The target is an HxlR family transcriptional regulator from Gammaproteobacteria.

Target sequence: MANSKARRAENNLEKESSRAECGDMQSCPVTTAIDVIGGKWKVIILYQLRGKTLRFGELKRSIPRITQKMLTHQLRELEADKLITRHVYAEVPPKVEYTSTDLAERLNPALDLLCEWGSEYQKAHQD

Starting nanobody, numbered sequentially along the chain: DVQLVESGGGSVQAGGSLRLSCAASGKLDDDYTYGWFRQAPGKEREGVAAGFAADGSTYYADSVKGRFTVSLDNAENTVYLQMNSLKPEDTALYYCAATDPYNDDDDDRDRMDYWGQGTQVTVSS

Modelled complex:
Amino acid sequence: MANSKARRAENNLEKESSRAECGDMQSCPVTTAIDVIGGKWKVIILYQLRGKTLRFGELKRSIPRITQKMLTHQLRELEADKLITRHVYAEVPPKVEYTSTDLAERLNPALDLLCEWGSEYQKAHQD
Amino acid sequence: DVQLVESGGGSVQAGGSLRLSCAASGKLDDDYTYGWFRQAPGKEREGVAAGFAADGSTYYADSVKGRFTVSLDNAENTVYLQMNSLKPEDTALYYCAATDPYNDDDDDRDRMDYWGQGTQVTVSS
């Protein structure tokens, strides 16, 4: 005999979690994600850092349209939001490298879905 | 923009001391890498000492460790290089430099955003 009380409790928790995630205007997690990674450059920077360690110049060259000032600004915000780590090495001048954090790496599946959707949108609007 | 003006250079005998100063026109205490570089005649410019304004950490070339101390005075917005136990090999034109601590490009040896004009240090034996 299946445990119907436990099964019903599990179903209710999944249902409430799904509705609470996007139904609460004060704390909607999608709004939080947009506030953190929104804008033109942060998603592109995180994409470049996927599985890589890069210096500022390497990032700048991989995103040729970004200005030095804008890249600096974006890296400061990404570090403050704990999406990247800035590694400093004892040299003169100090060597600086960037990696994505575990928190940022958890965005990768969502970024892949956004990339897929964007490709479909571009194709639909080619003509 | 930051303007940097060095002073304190001069002639000194081996074993002596000098203190270089670098007055900055813009605030360095917010978020800058500051440092000192030097260029001897016929040689490439080399890093001597550097620090991060935000956390006060400092870094030194092996050739000057234990003899030189770099510091930032936030109240006077001035970077210092205390040079002790000077050797003839320390003779060079010394430059103060500053850059954003997030900027780093290993293809550009002069990757600092701001440079002073330089102050001469001459160490005679």

Every structure here, and every gain, loss or lack of change, is estimated by computation rather than measured.

## Mutant 1

Q: In the starting binder, D31 in CDR1 forms a salt bridge with target R76, and Y59 in CDR2 rests on target V88, A90 and P94. What does D31T+Y59I do?

A: Predicted binding is reduced. The model finds no reliable pose, so new contacts cannot be read and neither swap can be singled out.

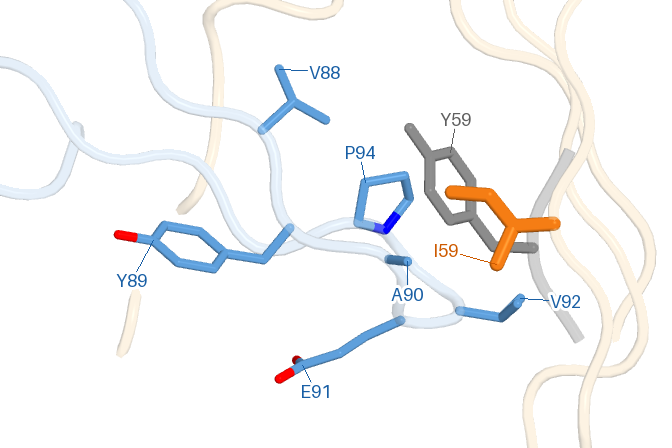
Y59I near target V88, A90 and P94, with the old side chain gray, the new one orange and target residues blue. In every panel, a dashed line is a polar contact in that particular model; a bond that most other predictions lack is treated as absent in the text.

## Mutant 2

Q: Y59Q+D113N replaces the same tyrosine and a CDR3 aspartate that grazes target Q68. How does it fare?

A: It is much less likely to bind, by the model, and its placement is uncertain. Glutamine may be a poor substitute for a broad ring against nonpolar residues.

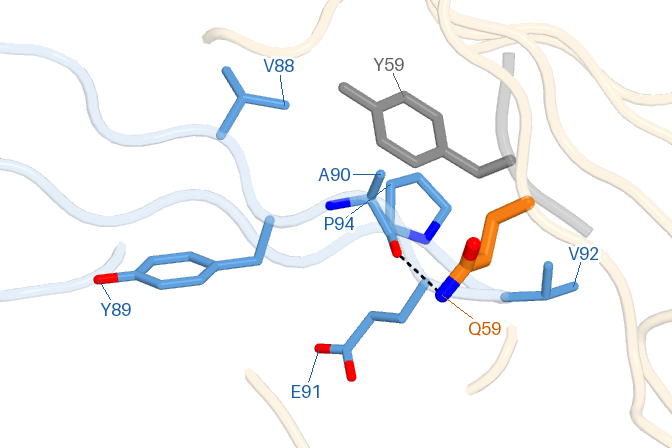
Y59Q near target V88, A90 and P94.

## Mutant 3

Q: Binder D104 in CDR3 pairs with target R55 and hydrogen-bonds to the backbone of target G57 and V96. What about Y59R+D104N?

A: The pair is predicted to be deleterious, again without a dependable pose. Losing the aspartate's charge could matter, but all three mutants so far remove Y59, which suggests its ring helps seat the binder.

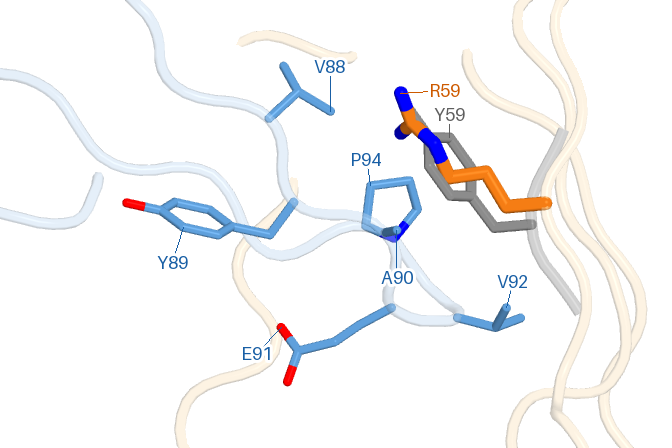
Y59R near target V88, A90 and P94.

## Mutant 4

Q: Neither T33 in CDR1 nor P101 in CDR3 keeps steady contact with the target. What follows from T33V+P101E?

A: Predicted binding is improved, and this mutant becomes the incumbent. V33 packs against target P94, and E101 forms a salt bridge with target R86. Elsewhere, binder F52 reaches target V96, binder D100 hydrogen-bonds to target Q68, and binder Y102 meets target T72. Both swaps plausibly help, one matching a nonpolar surface and the other a positive charge.

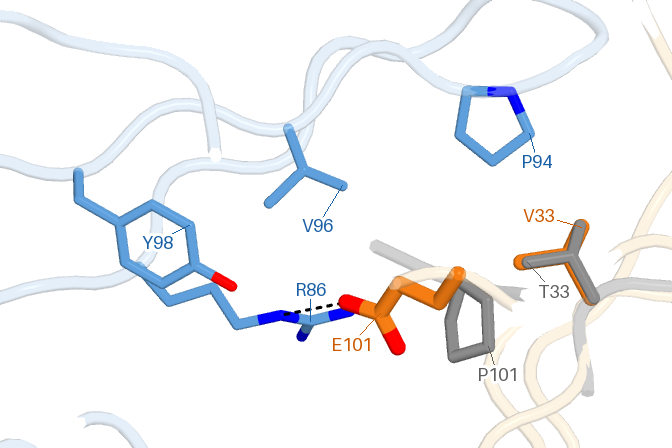
T33V+P101E near target R86 and P94, with the old binder laid onto the new pose.

## Mutant 5

Q: Binder V33 now lies against target P94, while M112 in CDR3 brushes target P93. How does V33Q+M112G compare?

A: It is predicted to destabilize the complex. Q33 hardly reaches P94, G112 has no lasting contact, and binder F52 leaves target V96. Weaker nonpolar packing is a likely cause, though glycine may also loosen CDR3.

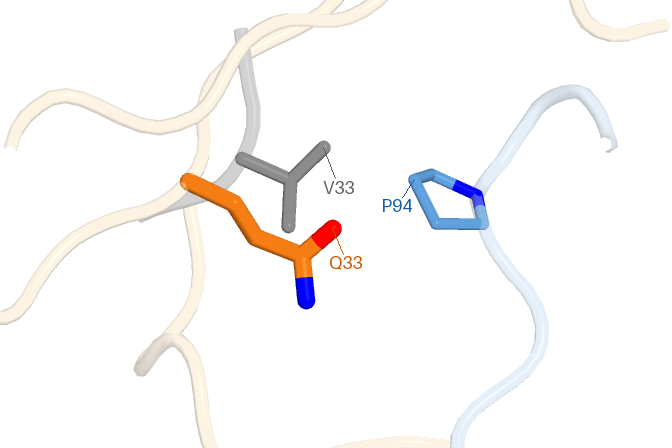
V33Q beside target P94.

## Mutant 6

Q: Binder D31 pairs with target R76, and F52 in CDR2 covers target V88, P94 and V96. What happens with D31E+F52Y?

A: Predicted binding is sharply reduced. The pose shifts: E31 moves to target Q68 and K69, and Y52 keeps only P94. Binder V33 and E101 lose their partners too. The added hydroxyl may not fit the nonpolar patch, although the longer acid could also drive the shift.

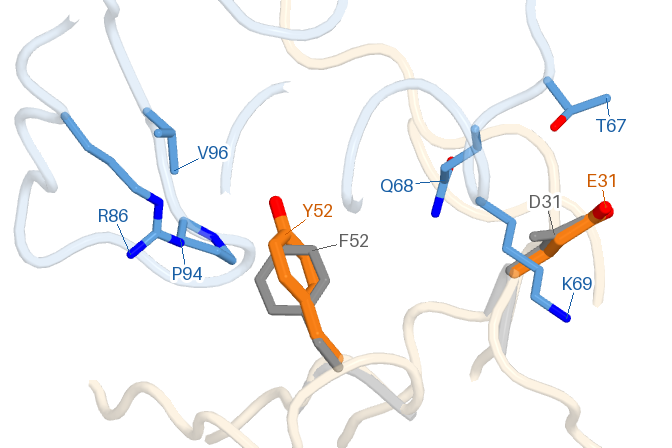
D31E+F52Y near target Q68, K69, P94 and V96, with the old binder laid onto the new pose.

## Mutant 7

Q: In CDR3, Y102 sits against target F56, Q68 and T72, and D107 skims target R61. What is the effect of Y102K+D107F?

A: This mutant is less likely to bind, by the model. K102 keeps those neighbors but brings a positive charge close to target R76, while F107 finds no steady partner. Repulsion from R76 is a reasonable explanation.

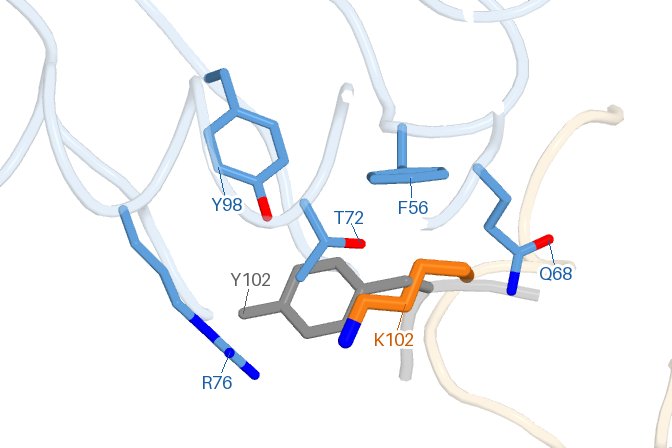
Y102K among target F56, Q68, T72 and R76.

## Mutant 8

Q: D31Y+D107N neutralizes the binder acids facing target R76 and R61. Where does that leave the design?

A: The swaps are predicted to be deleterious. Y31 leans on R76 instead of forming a salt bridge, and N107 still only skims R61. Binder V33 loses target P94 and binder Y102 loses target T72, so the bulky ring may nudge the binder out of position.

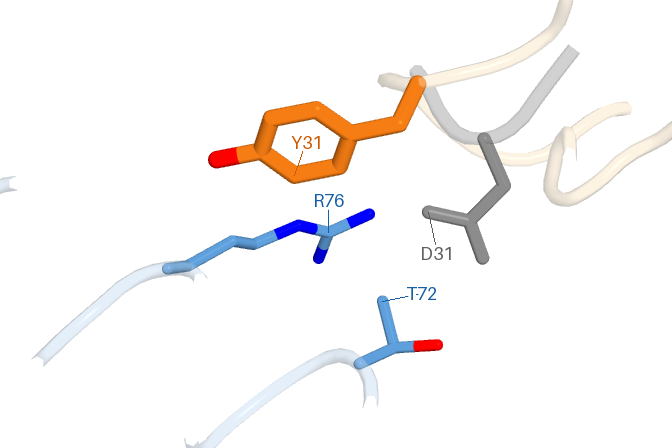
D31Y beside target T72 and R76.

## Mutant 9

Q: Binder D31 still pairs with target R76, and A54 in CDR2 has no steady contact. What does D31S+A54R bring?

A: It is predicted to stabilize the complex and becomes the incumbent, carrying T33V+P101E forward. R54 forms a salt bridge with target E79 and packs along target R86, despite the like charges of R86 and R76. Binder A50 gains target P94, while binder D100 releases target Q68. S31 only grazes R76, so the old salt bridge appears dispensable here, and arginine's reach to E79 probably supplies the gain.

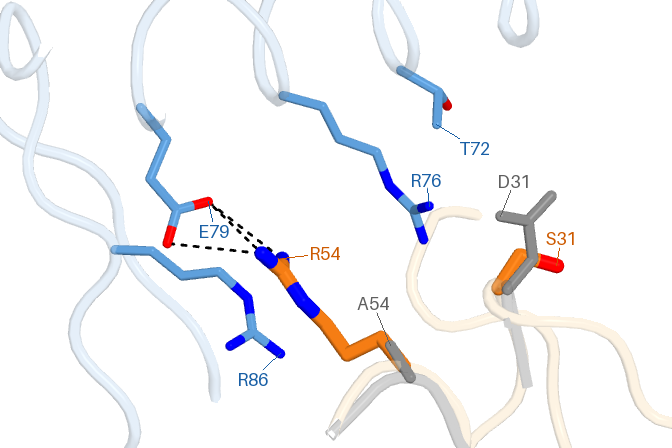
D31S+A54R near target R76, E79 and R86.

## Mutant 10

Q: Besides its packing, binder Y102 now hydrogen-bonds to target R76. R111 in CDR3 lies on target P93 and K95, near the like charge of target R55. How does Y102H+R111D do?

A: Predicted binding is essentially unchanged, and the incumbent stays. H102 preserves the packing on target F56, Q68 and T72 without the hydrogen bond, and D111 makes no steady contact. A smaller ring seems adequate, and relief of repulsion from R55 may offset the lost arginine packing.

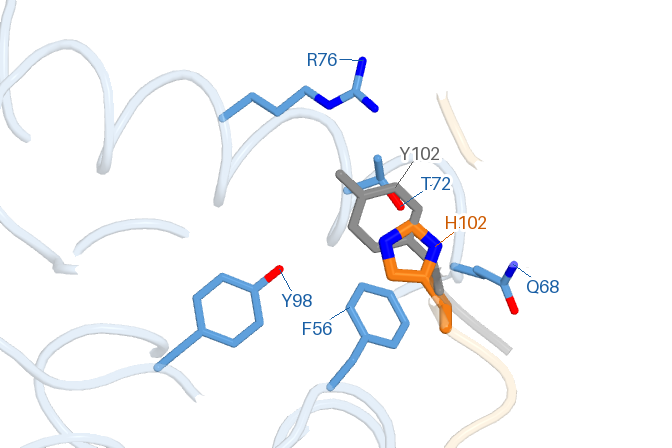
Y102H among target F56, Q68, T72 and R76.

## Mutant 11

Q: E101P+R111W restores the binder's original proline where glutamate pairs with target R86, and replaces the arginine on target P93 and K95. What results?

A: The model makes binding far less likely. P101 lies against target Q68 and T72, binder Y102 loses target F56 and Q68, and W111 has no stable partner. Since the previous mutant tolerates losing R111, the missing salt bridge and rearranged CDR3 are likelier causes, though tryptophan's bulk may contribute.

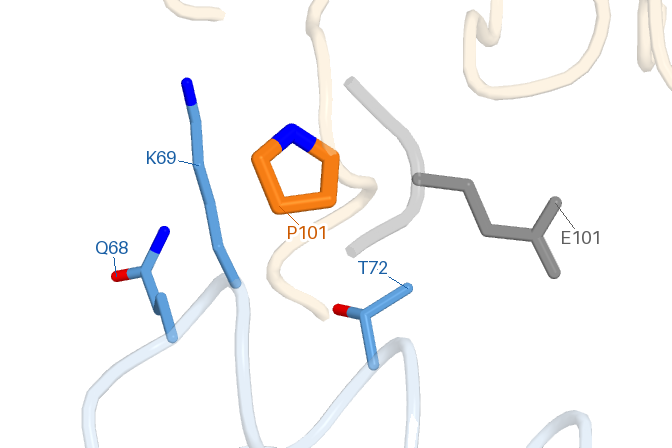
E101P near target Q68, K69 and T72, with the old binder laid onto the new pose.

## Mutant 12

Q: Binder V33 touches target P94, and binder R54 engages target E79 and R86. What comes of V33W+R54Y?

A: It is predicted to destabilize the complex greatly. W33 covers target P94 and V96, but binder F52 loses both, along with V88. Y54 rests on target R76 and cannot replace the salt bridge to E79. Tryptophan seems to crowd out its neighbor, compounding that loss.

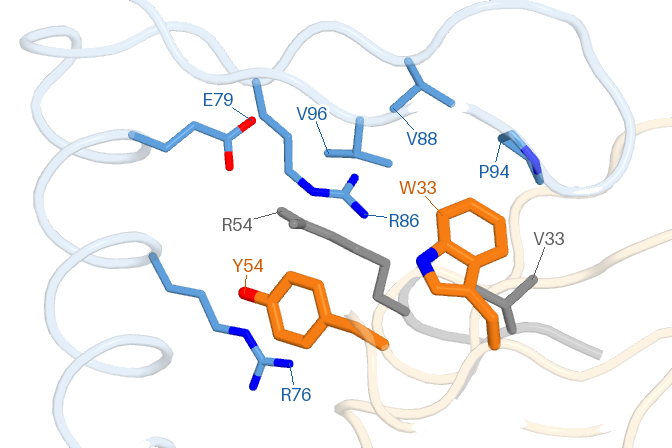
V33W+R54Y near target R76, E79, P94 and V96.

## Mutant 13

Q: V33T+R111T puts threonine at the binder positions facing target P94 and target P93 and K95. How does it compare with the incumbent?

A: Predicted binding is reduced. T33 still touches P94, but binder A50 no longer does, and T111 has no steady contact. Threonine's hydroxyl may suit the proline less well than valine's methyl, though these small changes do not settle the cause.

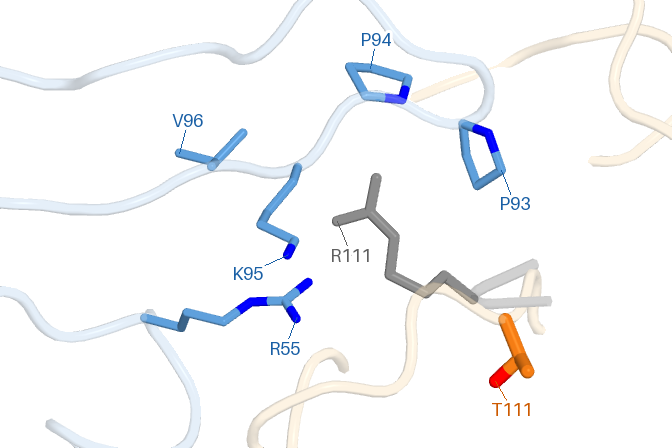
R111T near target R55, P93 and K95.

## Mutant 14

Q: Binder R54 bridges to target E79, while D110 in CDR3 just reaches target P93. What does R54S+D110L do?

A: The combination is predicted to be deleterious. S54 makes no lasting contact. L110 packs on target P94 and forms a backbone hydrogen bond with it, and binder R109 pairs with target E91. These additions apparently fail to make up for the arginine at 54.

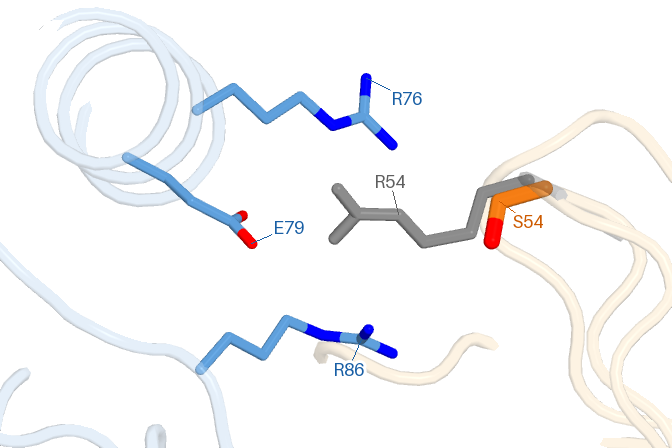
R54S near target R76, E79 and R86.

## Mutant 15

Q: Binder D106 in CDR3 pairs with target R61 and lies against target R55 and the like-charged E58. R54D+D106E lengthens it and reverses the charge facing target E79. What is the result?

A: Predicted binding is greatly reduced. D54 pairs with target R76, and E106 merely brushes R55. Binder E101 loses target R86, and binder V33 and A50 lose target P94. An acid at 54 may pull the binder toward a different partner, while the longer acid at 106 gives up R61.

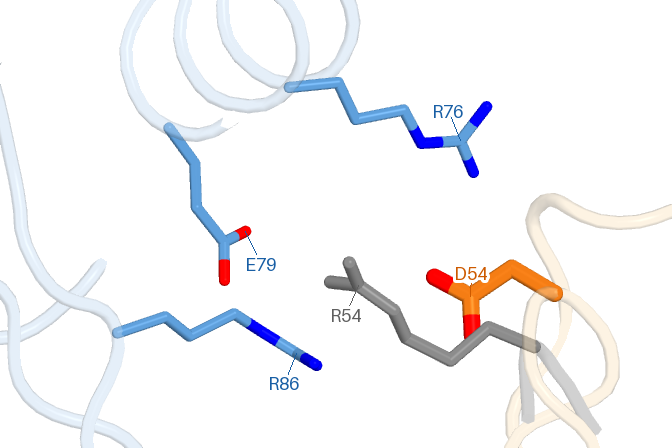
R54D near target R76, E79 and R86.

## Mutant 16

Q: D30 in CDR1 has a backbone hydrogen bond with target R76, and binder F52 spans target R86, V88, P94 and V96. How does D30S+F52N fare?

A: It is predicted to be strongly deleterious, and no trustworthy pose emerges. Serine could in principle keep a backbone bond, so suspicion falls mainly on trading a nonpolar ring for a small amide.

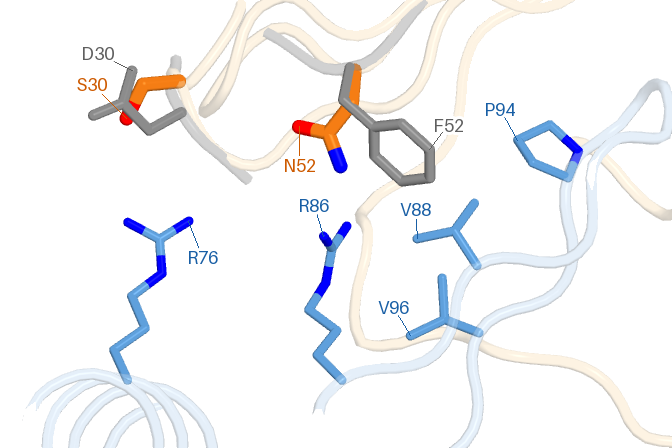
D30S+F52N near target R76, V88, P94 and V96, with the mutant laid onto the incumbent's pose.

## Mutant 17

Q: In CDR3, E101 pairs with target R86 and N103 hydrogen-bonds to target Q68. What happens with E101W+N103G?

A: Binding is much less likely, by the model. W101 finds no steady contact and G103 only grazes target F56. Binder Y102 loses its contacts with target Q68 and R76, suggesting that its polar neighbors help hold the loop in place.

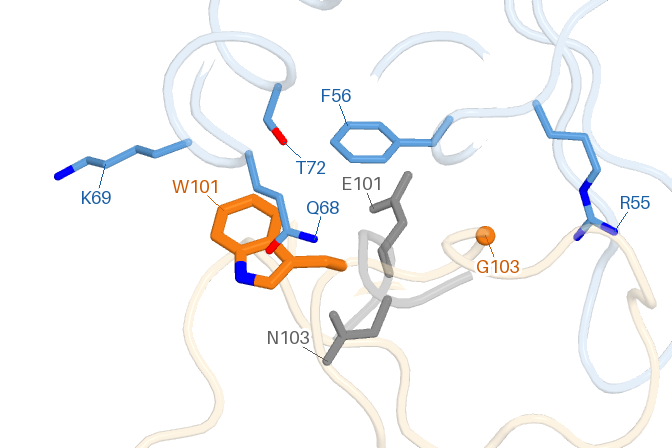
E101W+N103G near target F56, Q68 and T72, with the old binder laid onto the new pose.

## What the predictions favor

The best design is mutant 9, carrying D31S+T33V+A54R+P101E. Its predicted binding is much improved over the start, with moderate confidence in the modelled interface.

Final sequence: DVQLVESGGGSVQAGGSLRLSCAASGKLDDSYVYGWFRQAPGKEREGVAAGFARDGSTYYADSVKGRFTVSLDNAENTVYLQMNSLKPEDTALYYCAATDEYNDDDDDRDRMDYWGQGTQVTVSS

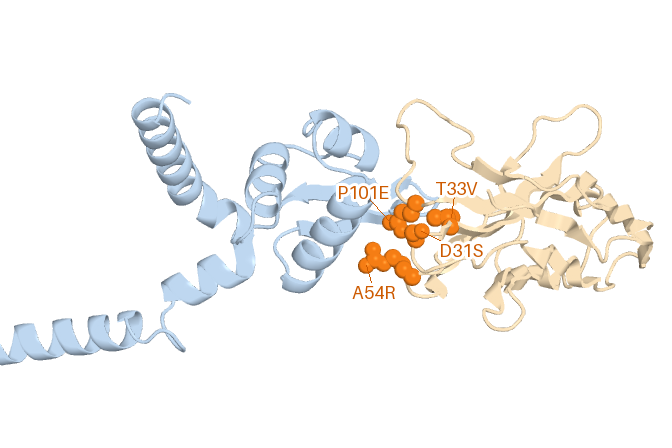
The final complex, with the target pale blue, the binder pale orange and the side chains that differ from the start as orange spheres.

Because the swaps come in pairs, preferences at single positions are inferences. Against target V88 and the A90 to V96 loop, the predictions favor close nonpolar packing: binder F52 and Y59, a compact valine at 33, and support from A50 and framework F37. Against the charged surface, they favor arginine at binder 54 for target E79, glutamate at 101 for target R86, and retaining binder D104 and D106 for target R55 and R61. A ring at binder 102, tyrosine or histidine, suits target F56, Q68 and T72, with binder N103 bonding to Q68. A small serine is enough at binder 31.

The predictions argue against added polarity at binder 33 or 52, bulk at 31 or 33, lysine at 102 beside target R76, and giving up Y59, R54 or E101. New contacts tend not to pay when they displace the packing around target P94 or the salt bridges to target E79 and R86.